# Mutating a minibinder against an AMP-binding enzyme C-terminal domain-containing protein

Target, an AMP-binding enzyme C-terminal domain-containing protein: MAPAELEALLLTHPAITDAAVIPLPDEEAGQIPKAFVVTDGPITPEQVSQFVADHVAPYKKVRAVEIIDEIPKAPSGKILRRVLIDRERSAAAAR

Starting minibinder: MSDDDLIRLYERLRRRAARILELIEAAPGDSDALTRQWFAPVDAKGAVRYELERRERLRAAGKLPPPNQ

Backbone model:
């Protein structure tokens, strides 16, 4: 599933107003996708993950979800995945 | 495809995804093409792992012969 496809699925949820998916390293699986969502209603990361699980094949589940205030974007509207990737790398190093 | 073949395929896909992630992390900017390329082996290895787990469940239930088929 391409990241745009997963992002489009997320945007079908009425509480989700924006979404971006990035790759992350994972010790067990090697690599996993992580979804970032902007919301305008009461929804938890667990509920977002369950929403995706309900709409995709079992092996396409997304277990890493974070709610953020805004998705970083270029003036063109392109998602700046590098900003999210660097943020995750900095957070992992601070642990 | 034997379980051993699937295990080797899983590891090959995992290594491909790891190489692509290294390229993404090393790039000075964003690349939608690299990000898209990363998802293909990740989806495929997920499917392979799911099949191996399916076979394991069936063997535990007595519905599939031992893994060398």

All structures and binding effects described here were predicted by computation, not measured.

## D43Y

Asp43, in the binder's second helix, hydrogen-bonded to the backbone of target Met1. With tyrosine there, computed binding went up. Tyr43 packed against target Ala2, Tyr59 and Lys60, suggesting that a broad ring suited this patch better than a short carboxylate. This candidate became the baseline.

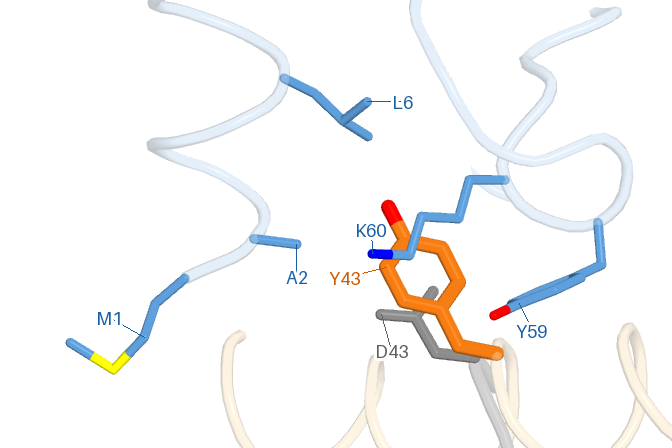
D43Y beside target Met1, Ala2, Tyr59 and Lys60, with the old side chain gray, the new one orange and target residues blue. Here and below, any dashes link polar atoms that lie close in one sampled model; the text follows the consensus of the predictions, so the two can differ.

## R36E+Y43A+L52V

In the second helix, Arg36 lay against target Met1, Tyr43 covered its new patch, and Leu52 had no lasting contact. The candidate was inferior by the score and had no reliable docked structure. Removing the ring at 43 was a plausible cause, though not an isolated one.

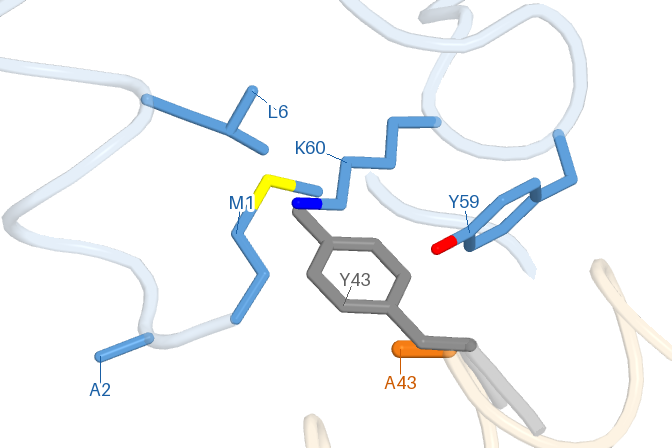
Y43A near target Ala2, Tyr59 and Lys60.

## A17Y+I24L+E25W+G46V

In the first helix, Ala17 touched target Gln31, the backbones of Ile24 and Glu25 hydrogen-bonded to target Arg82, and Glu25 formed a salt bridge with target Arg89. Gly46, in the second helix, grazed target Tyr59. Computed binding fell sharply, and the complex could not be modelled confidently. Three side chains grew considerably, so crowding may have contributed.

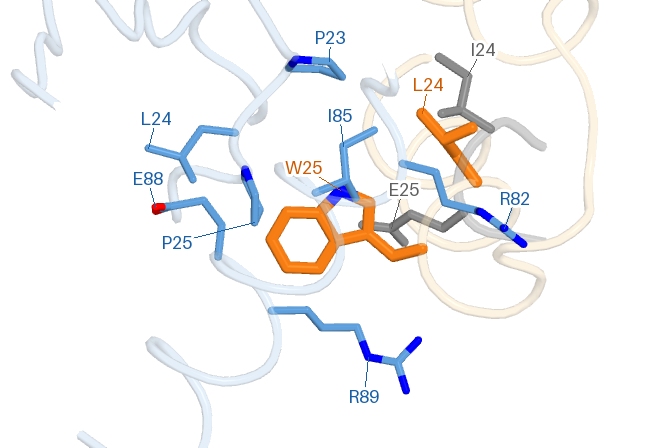
E25W and I24L near target Arg82, Ile85 and Arg89.

## L21F+T35G+R36Y

Leu21, in the first helix, rested on target Pro23, Leu24 and Pro25, while Thr35 and Arg36 met target Pro3 and Met1, respectively. This candidate proved far inferior by the score, with uncertain placement. Glycine removed a packing side chain and may have loosened the second helix, but the three effects could not be separated.

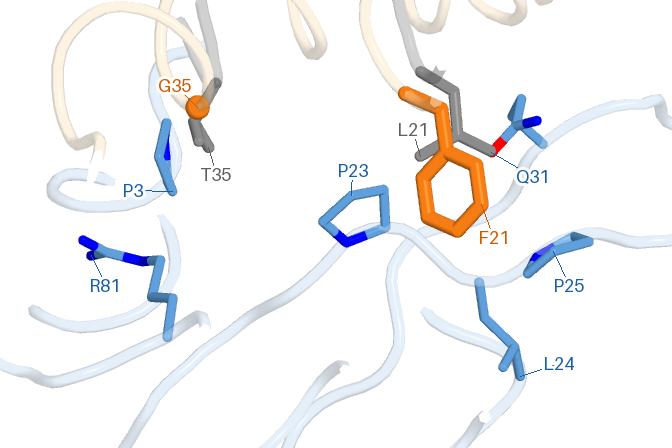
L21F and T35G with target Pro3, Pro23, Leu24 and Pro25.

## R16E+L21Y+R36E

Arg16, in the first helix, had no regular partner; Leu21 lay on the target's Pro23–Pro25 stretch and Arg36 on its Met1. Computed binding rose substantially, and all three mutations entered the baseline.

Tyr21 packed on target Pro23, Pro25 and Gln31, Glu36 still touched Met1, and Glu16 remained free. Binder Arg14 gained hydrogen bonds to the backbones of target Glu27 and Glu28, and binder Trp38 gained one to target Gln31. Aromatic rings pack well against proline, so Tyr21 may have helped seat the binder, although no mutation could be credited alone.

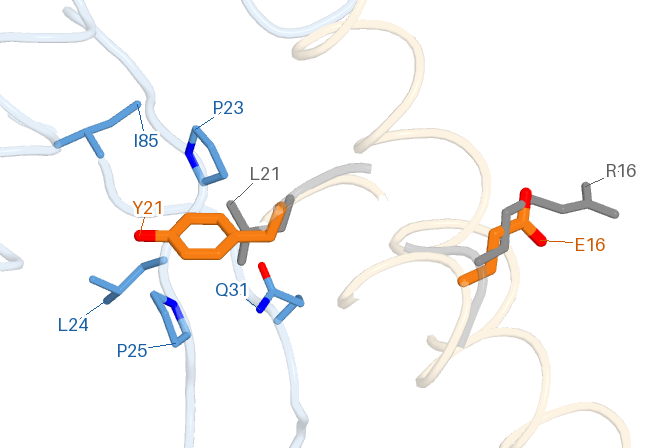
L21Y and R16E with target Pro23, Pro25 and Gln31.

## Y43H

Tyr43 spanned target Ala2, Tyr59 and Lys60. Histidine made the candidate inferior by the score. It kept the Tyr59 and Lys60 contacts but lost Ala2, so the smaller, more polar ring probably covered the patch less well.

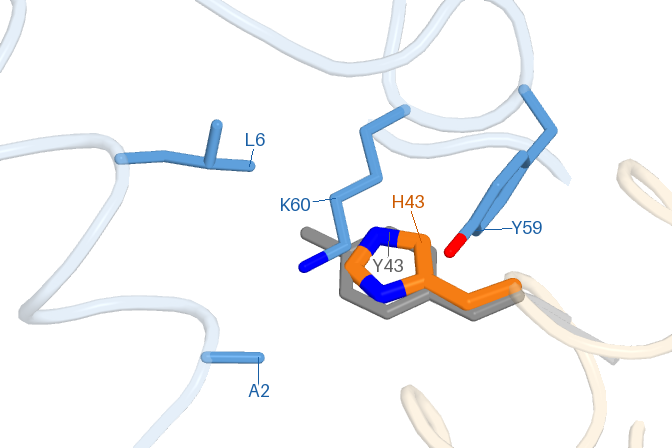
Y43H beside target Ala2, Tyr59 and Lys60.

## Y10R+W38K+K45A+Y50H

Trp38, in the second helix, packed against target Pro23, Gln31, Ile32 and Pro33. Lys45 hydrogen-bonded to the backbones of target Ala29 and Gln31, Tyr10 brushed that alanine, and Tyr50 touched target Pro58. Computed binding dropped steeply, leaving no dependable model of the complex. Putting a charged chain in place of the indole on a largely nonpolar surface was a likely contributor, as was losing the lysine's hydrogen bonds.

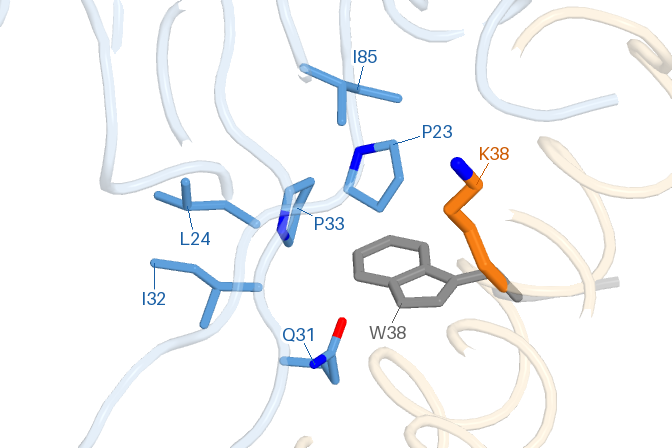
W38K, laid onto the earlier design's pose, with target Pro23, Gln31, Ile32 and Pro33.

## E25K+G29Q+Y50H+K63G

Glu25 paired with target Arg89, and Gly29, in the loop between the helices, bonded through its backbone to target Arg82. Tyr50 touched target Pro58, while Lys63, in the tail, had no steady partner. The candidate was superior by the score and replaced the baseline.

Gln29 and His50 kept their predecessors' contacts, and Gly63 stayed free. Lys25 made a backbone hydrogen bond to target Arg82 and packed on Arg89, but exchanged the salt bridge for a close like charge. These contacts did not readily explain the gain.

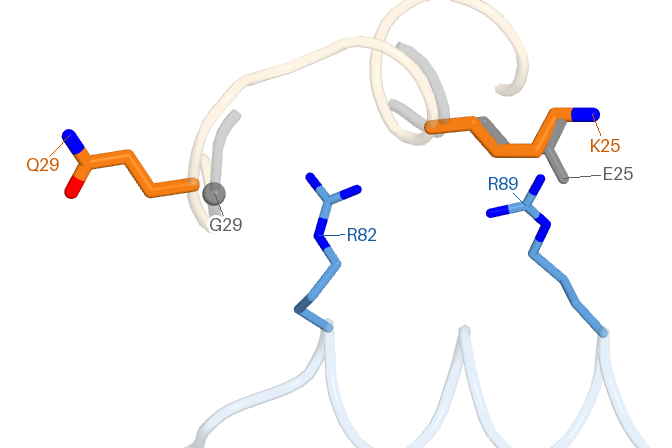
E25K and G29Q near target Arg82 and Arg89.

## I24S+F39V+A47L

Ile24 bonded through its backbone to target Arg82. In the second helix, Phe39 packed against target Ala2, Pro3, Leu6 and Pro33, and Ala47 against target Tyr59. By the score, the result was much inferior, and its docking was unresolved. Valine may have underfilled the phenylalanine's hydrophobic site, though either accompanying mutation could also have mattered.

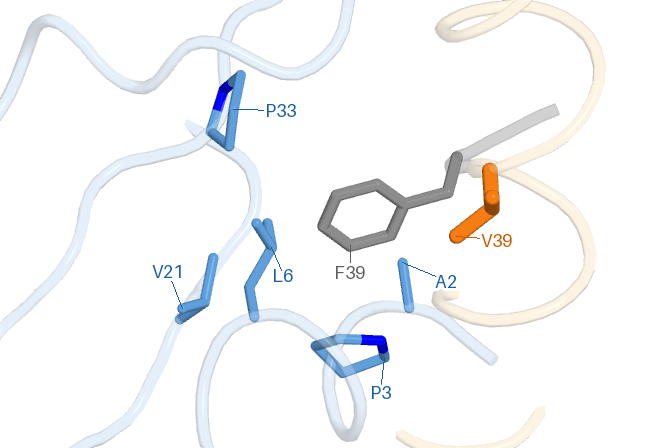
F39V, laid onto the earlier design's pose, with target Pro3, Leu6 and Pro33.

## P67K

Pro67, in the binder's tail, made no consistent target contact. Computed binding was essentially unchanged with lysine, and the baseline stood. Lys67 found no partner either, as might be expected away from the interface, although binder Arg14 lost its hydrogen bond to target Ala29.

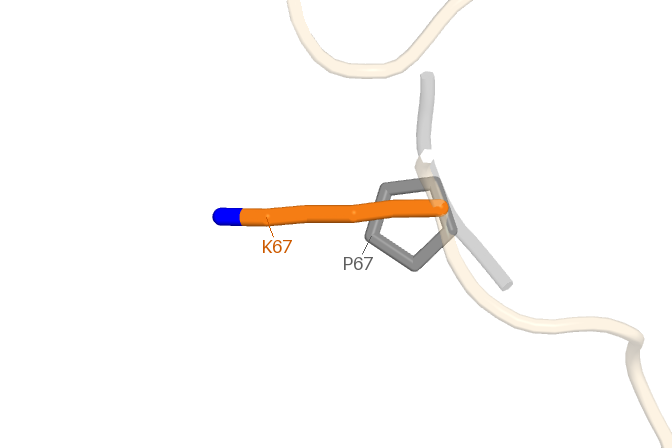
P67K, with no target residue close enough to be drawn.

## Q29L+Y43H+K45R

The backbone of Gln29 bonded to target Arg82, Tyr43 covered target Ala2, Tyr59 and Lys60, and Lys45 bonded to the backbones of target Ala29 and Gln31. Computed binding went down markedly.

Arg45 preserved those bonds, but Leu29 only skimmed Arg82, and His43 touched target Met1 instead of Ala2. Binder Trp38 also lost its bond to target Gln31. These losses apparently outweighed a salt bridge gained between binder Asp32 and target Arg81; Y43H had already been costly alone.

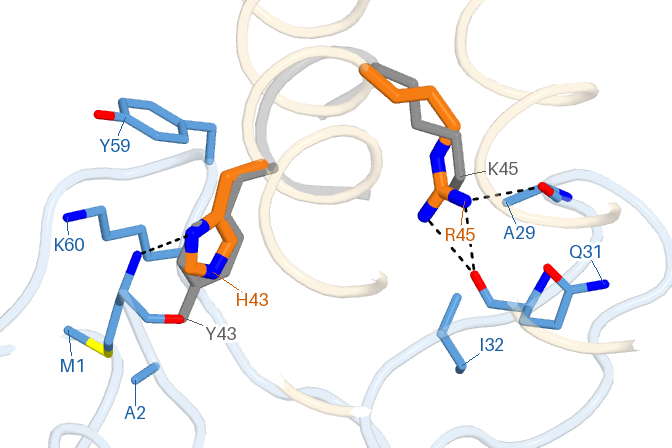
Y43H and K45R with target Ala29, Gln31, Tyr59 and Lys60.

## R14H+V42W+H50I

Arg14 hydrogen-bonded to the backbone of the target's Glu27–Ala29 loop. In the second helix, Val42 lightly touched target Gln31 and Pro33, and His50 met target Pro58. The candidate was about level by the score and was not adopted.

His14 lost the hydrogen bonds, whereas Trp42 packed on target Ala29, Gln31, Ile32 and Pro33, and Ile50 added target Tyr59. Extra packing may have offset the lost polar contacts.

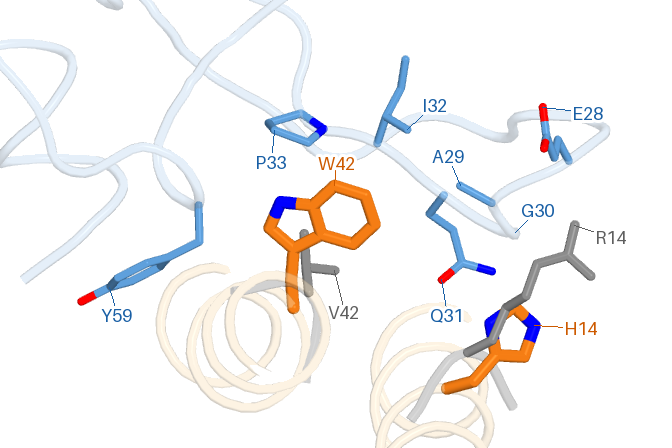
R14H and V42W with target Glu28, Ala29, Gln31, Ile32 and Pro33.

## F39W+Y43F+A47F

Phe39 occupied the site around target Leu6, Tyr43 spanned target Ala2, Tyr59 and Lys60, and Ala47 abutted Tyr59. A large fall in computed binding followed.

Trp39 additionally reached target Val21, and Phe47 stayed on Tyr59, but Phe43 touched only target Met1 and Lys60. Added bulk along this helical face, or loss of the tyrosine hydroxyl, may have shifted the ring at 43.

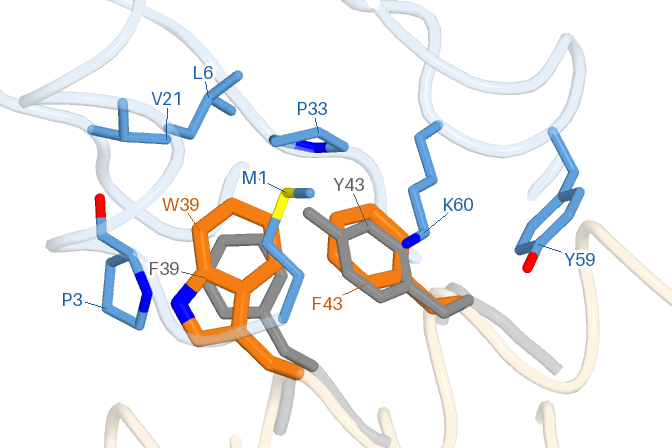
F39W and Y43F with target Met1, Leu6, Val21, Tyr59 and Lys60.

## Y10W+A18S+E36M+R49K

Tyr10 and Arg49 made glancing contact with target Ala29, as Ala18 did with target Gln31; Glu36 packed on target Met1. The score placed this candidate far below the baseline.

Trp10 grazed target Glu28, Lys49 formed a salt bridge with it, Ser18 hydrogen-bonded to Gln31, and Met36 added target Pro3. Meanwhile, binder Arg14 lost its bond to Ala29, and binder Ala17 and Lys45 stopped packing on Gln31. This mixed exchange did not clearly explain so large a decline.

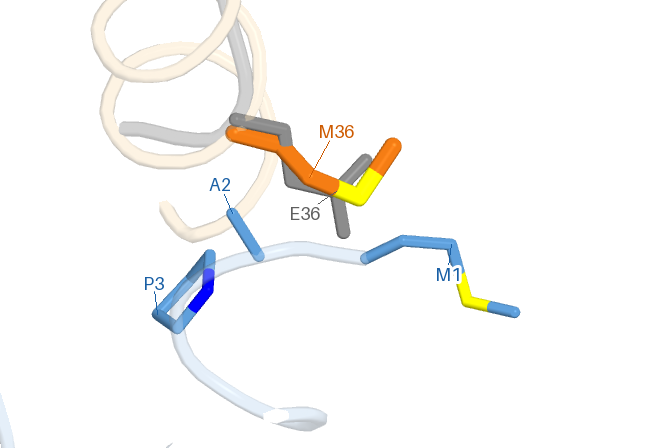
E36M beside target Met1, Ala2 and Pro3.

## Y21T+Q29E+Y43S+K45Q

Tyr21 covered target Pro23, Pro25 and Gln31, and Tyr43 the patch around target Tyr59. Gln29 bonded to target Arg82, and Lys45 to target Ala29 and Gln31. Computed binding went down heavily, and no trustworthy binding geometry emerged. Shrinking both tyrosines probably removed too much packing surface.

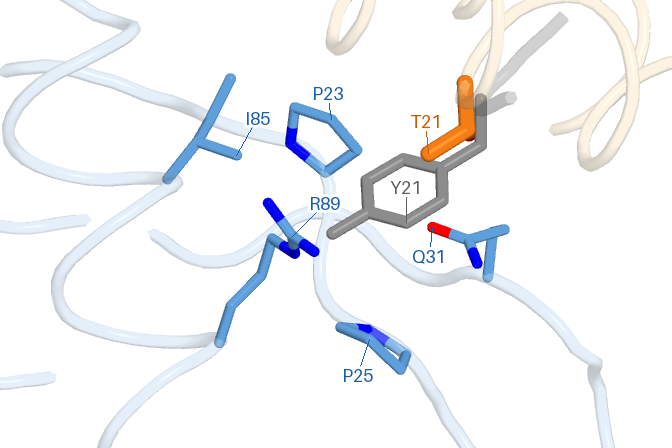
Y21T near target Pro23, Pro25 and Gln31.

## A27R+E36S+F39K+K45E

The backbone of loop residue Ala27 bonded to target Arg82. Glu36 touched target Met1, Phe39 filled its hydrophobic site, and Lys45 bonded to the backbones of target Ala29 and Gln31. The candidate was greatly inferior by the score and could not be placed with confidence. Lysine at 39 would bring charge into a nonpolar site, and glutamate at 45 could not donate the same hydrogen bonds; either may have contributed.

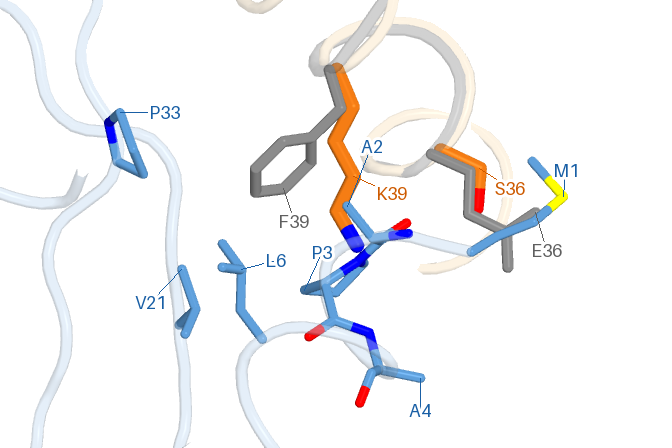
F39K and E36S, laid onto the earlier design's pose, with target Met1, Pro3, Leu6 and Pro33.

## The resulting design

The best design combined D43Y, R16E+L21Y+R36E and E25K+G29Q+Y50H+K63G. It was far superior to the start by the score, with a confidently predicted interface.

Final sequence: MSDDDLIRLYERLRREAARIYELIKAAPQDSDALTEQWFAPVYAKGAVRHELERRERLRAAGGLPPPNQ

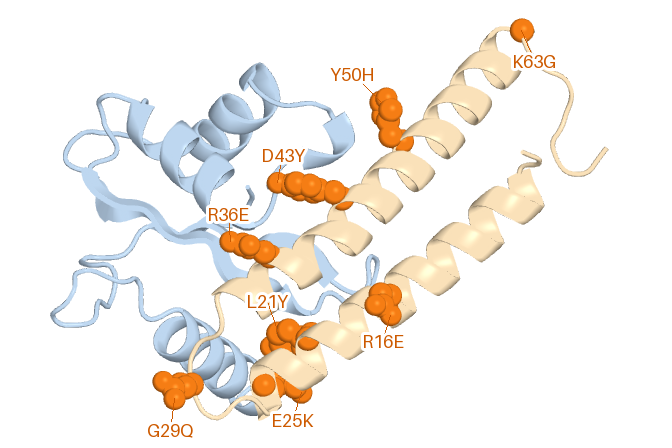
The whole final complex, with the target pale blue, the binder pale orange and side chains that differ from the start as orange spheres.

## What the target wants from a binder

The predictions favored four aromatic binder residues: Tyr21 on target Pro23 and Pro25, Trp38 on target Pro23 and Gln31–Pro33, Phe39 among target Pro3, Leu6 and Pro33, and Tyr43 across target Ala2, Tyr59 and Lys60. Only position 43 was tested alone, and there tyrosine surpassed both aspartate and histidine.

Around this core, the favored design offered hydrogen-bond donors, Arg14 and Lys45, to the target's Glu27–Gln31 backbone, although Arg14 was replaceable when other packing was added. Binder positions 24, 25, 27 and 29 held target Arg82 through their backbones, while binder Asp30 bonded to the backbones of target Arg81 and Arg82. A salt bridge to target Arg89 was dispensable.

The predictions disfavored combinations that put small or charged side chains at the aromatic positions, or bulky ones at binder Ala17 or Ala47. New contacts did not by themselves ensure higher computed binding.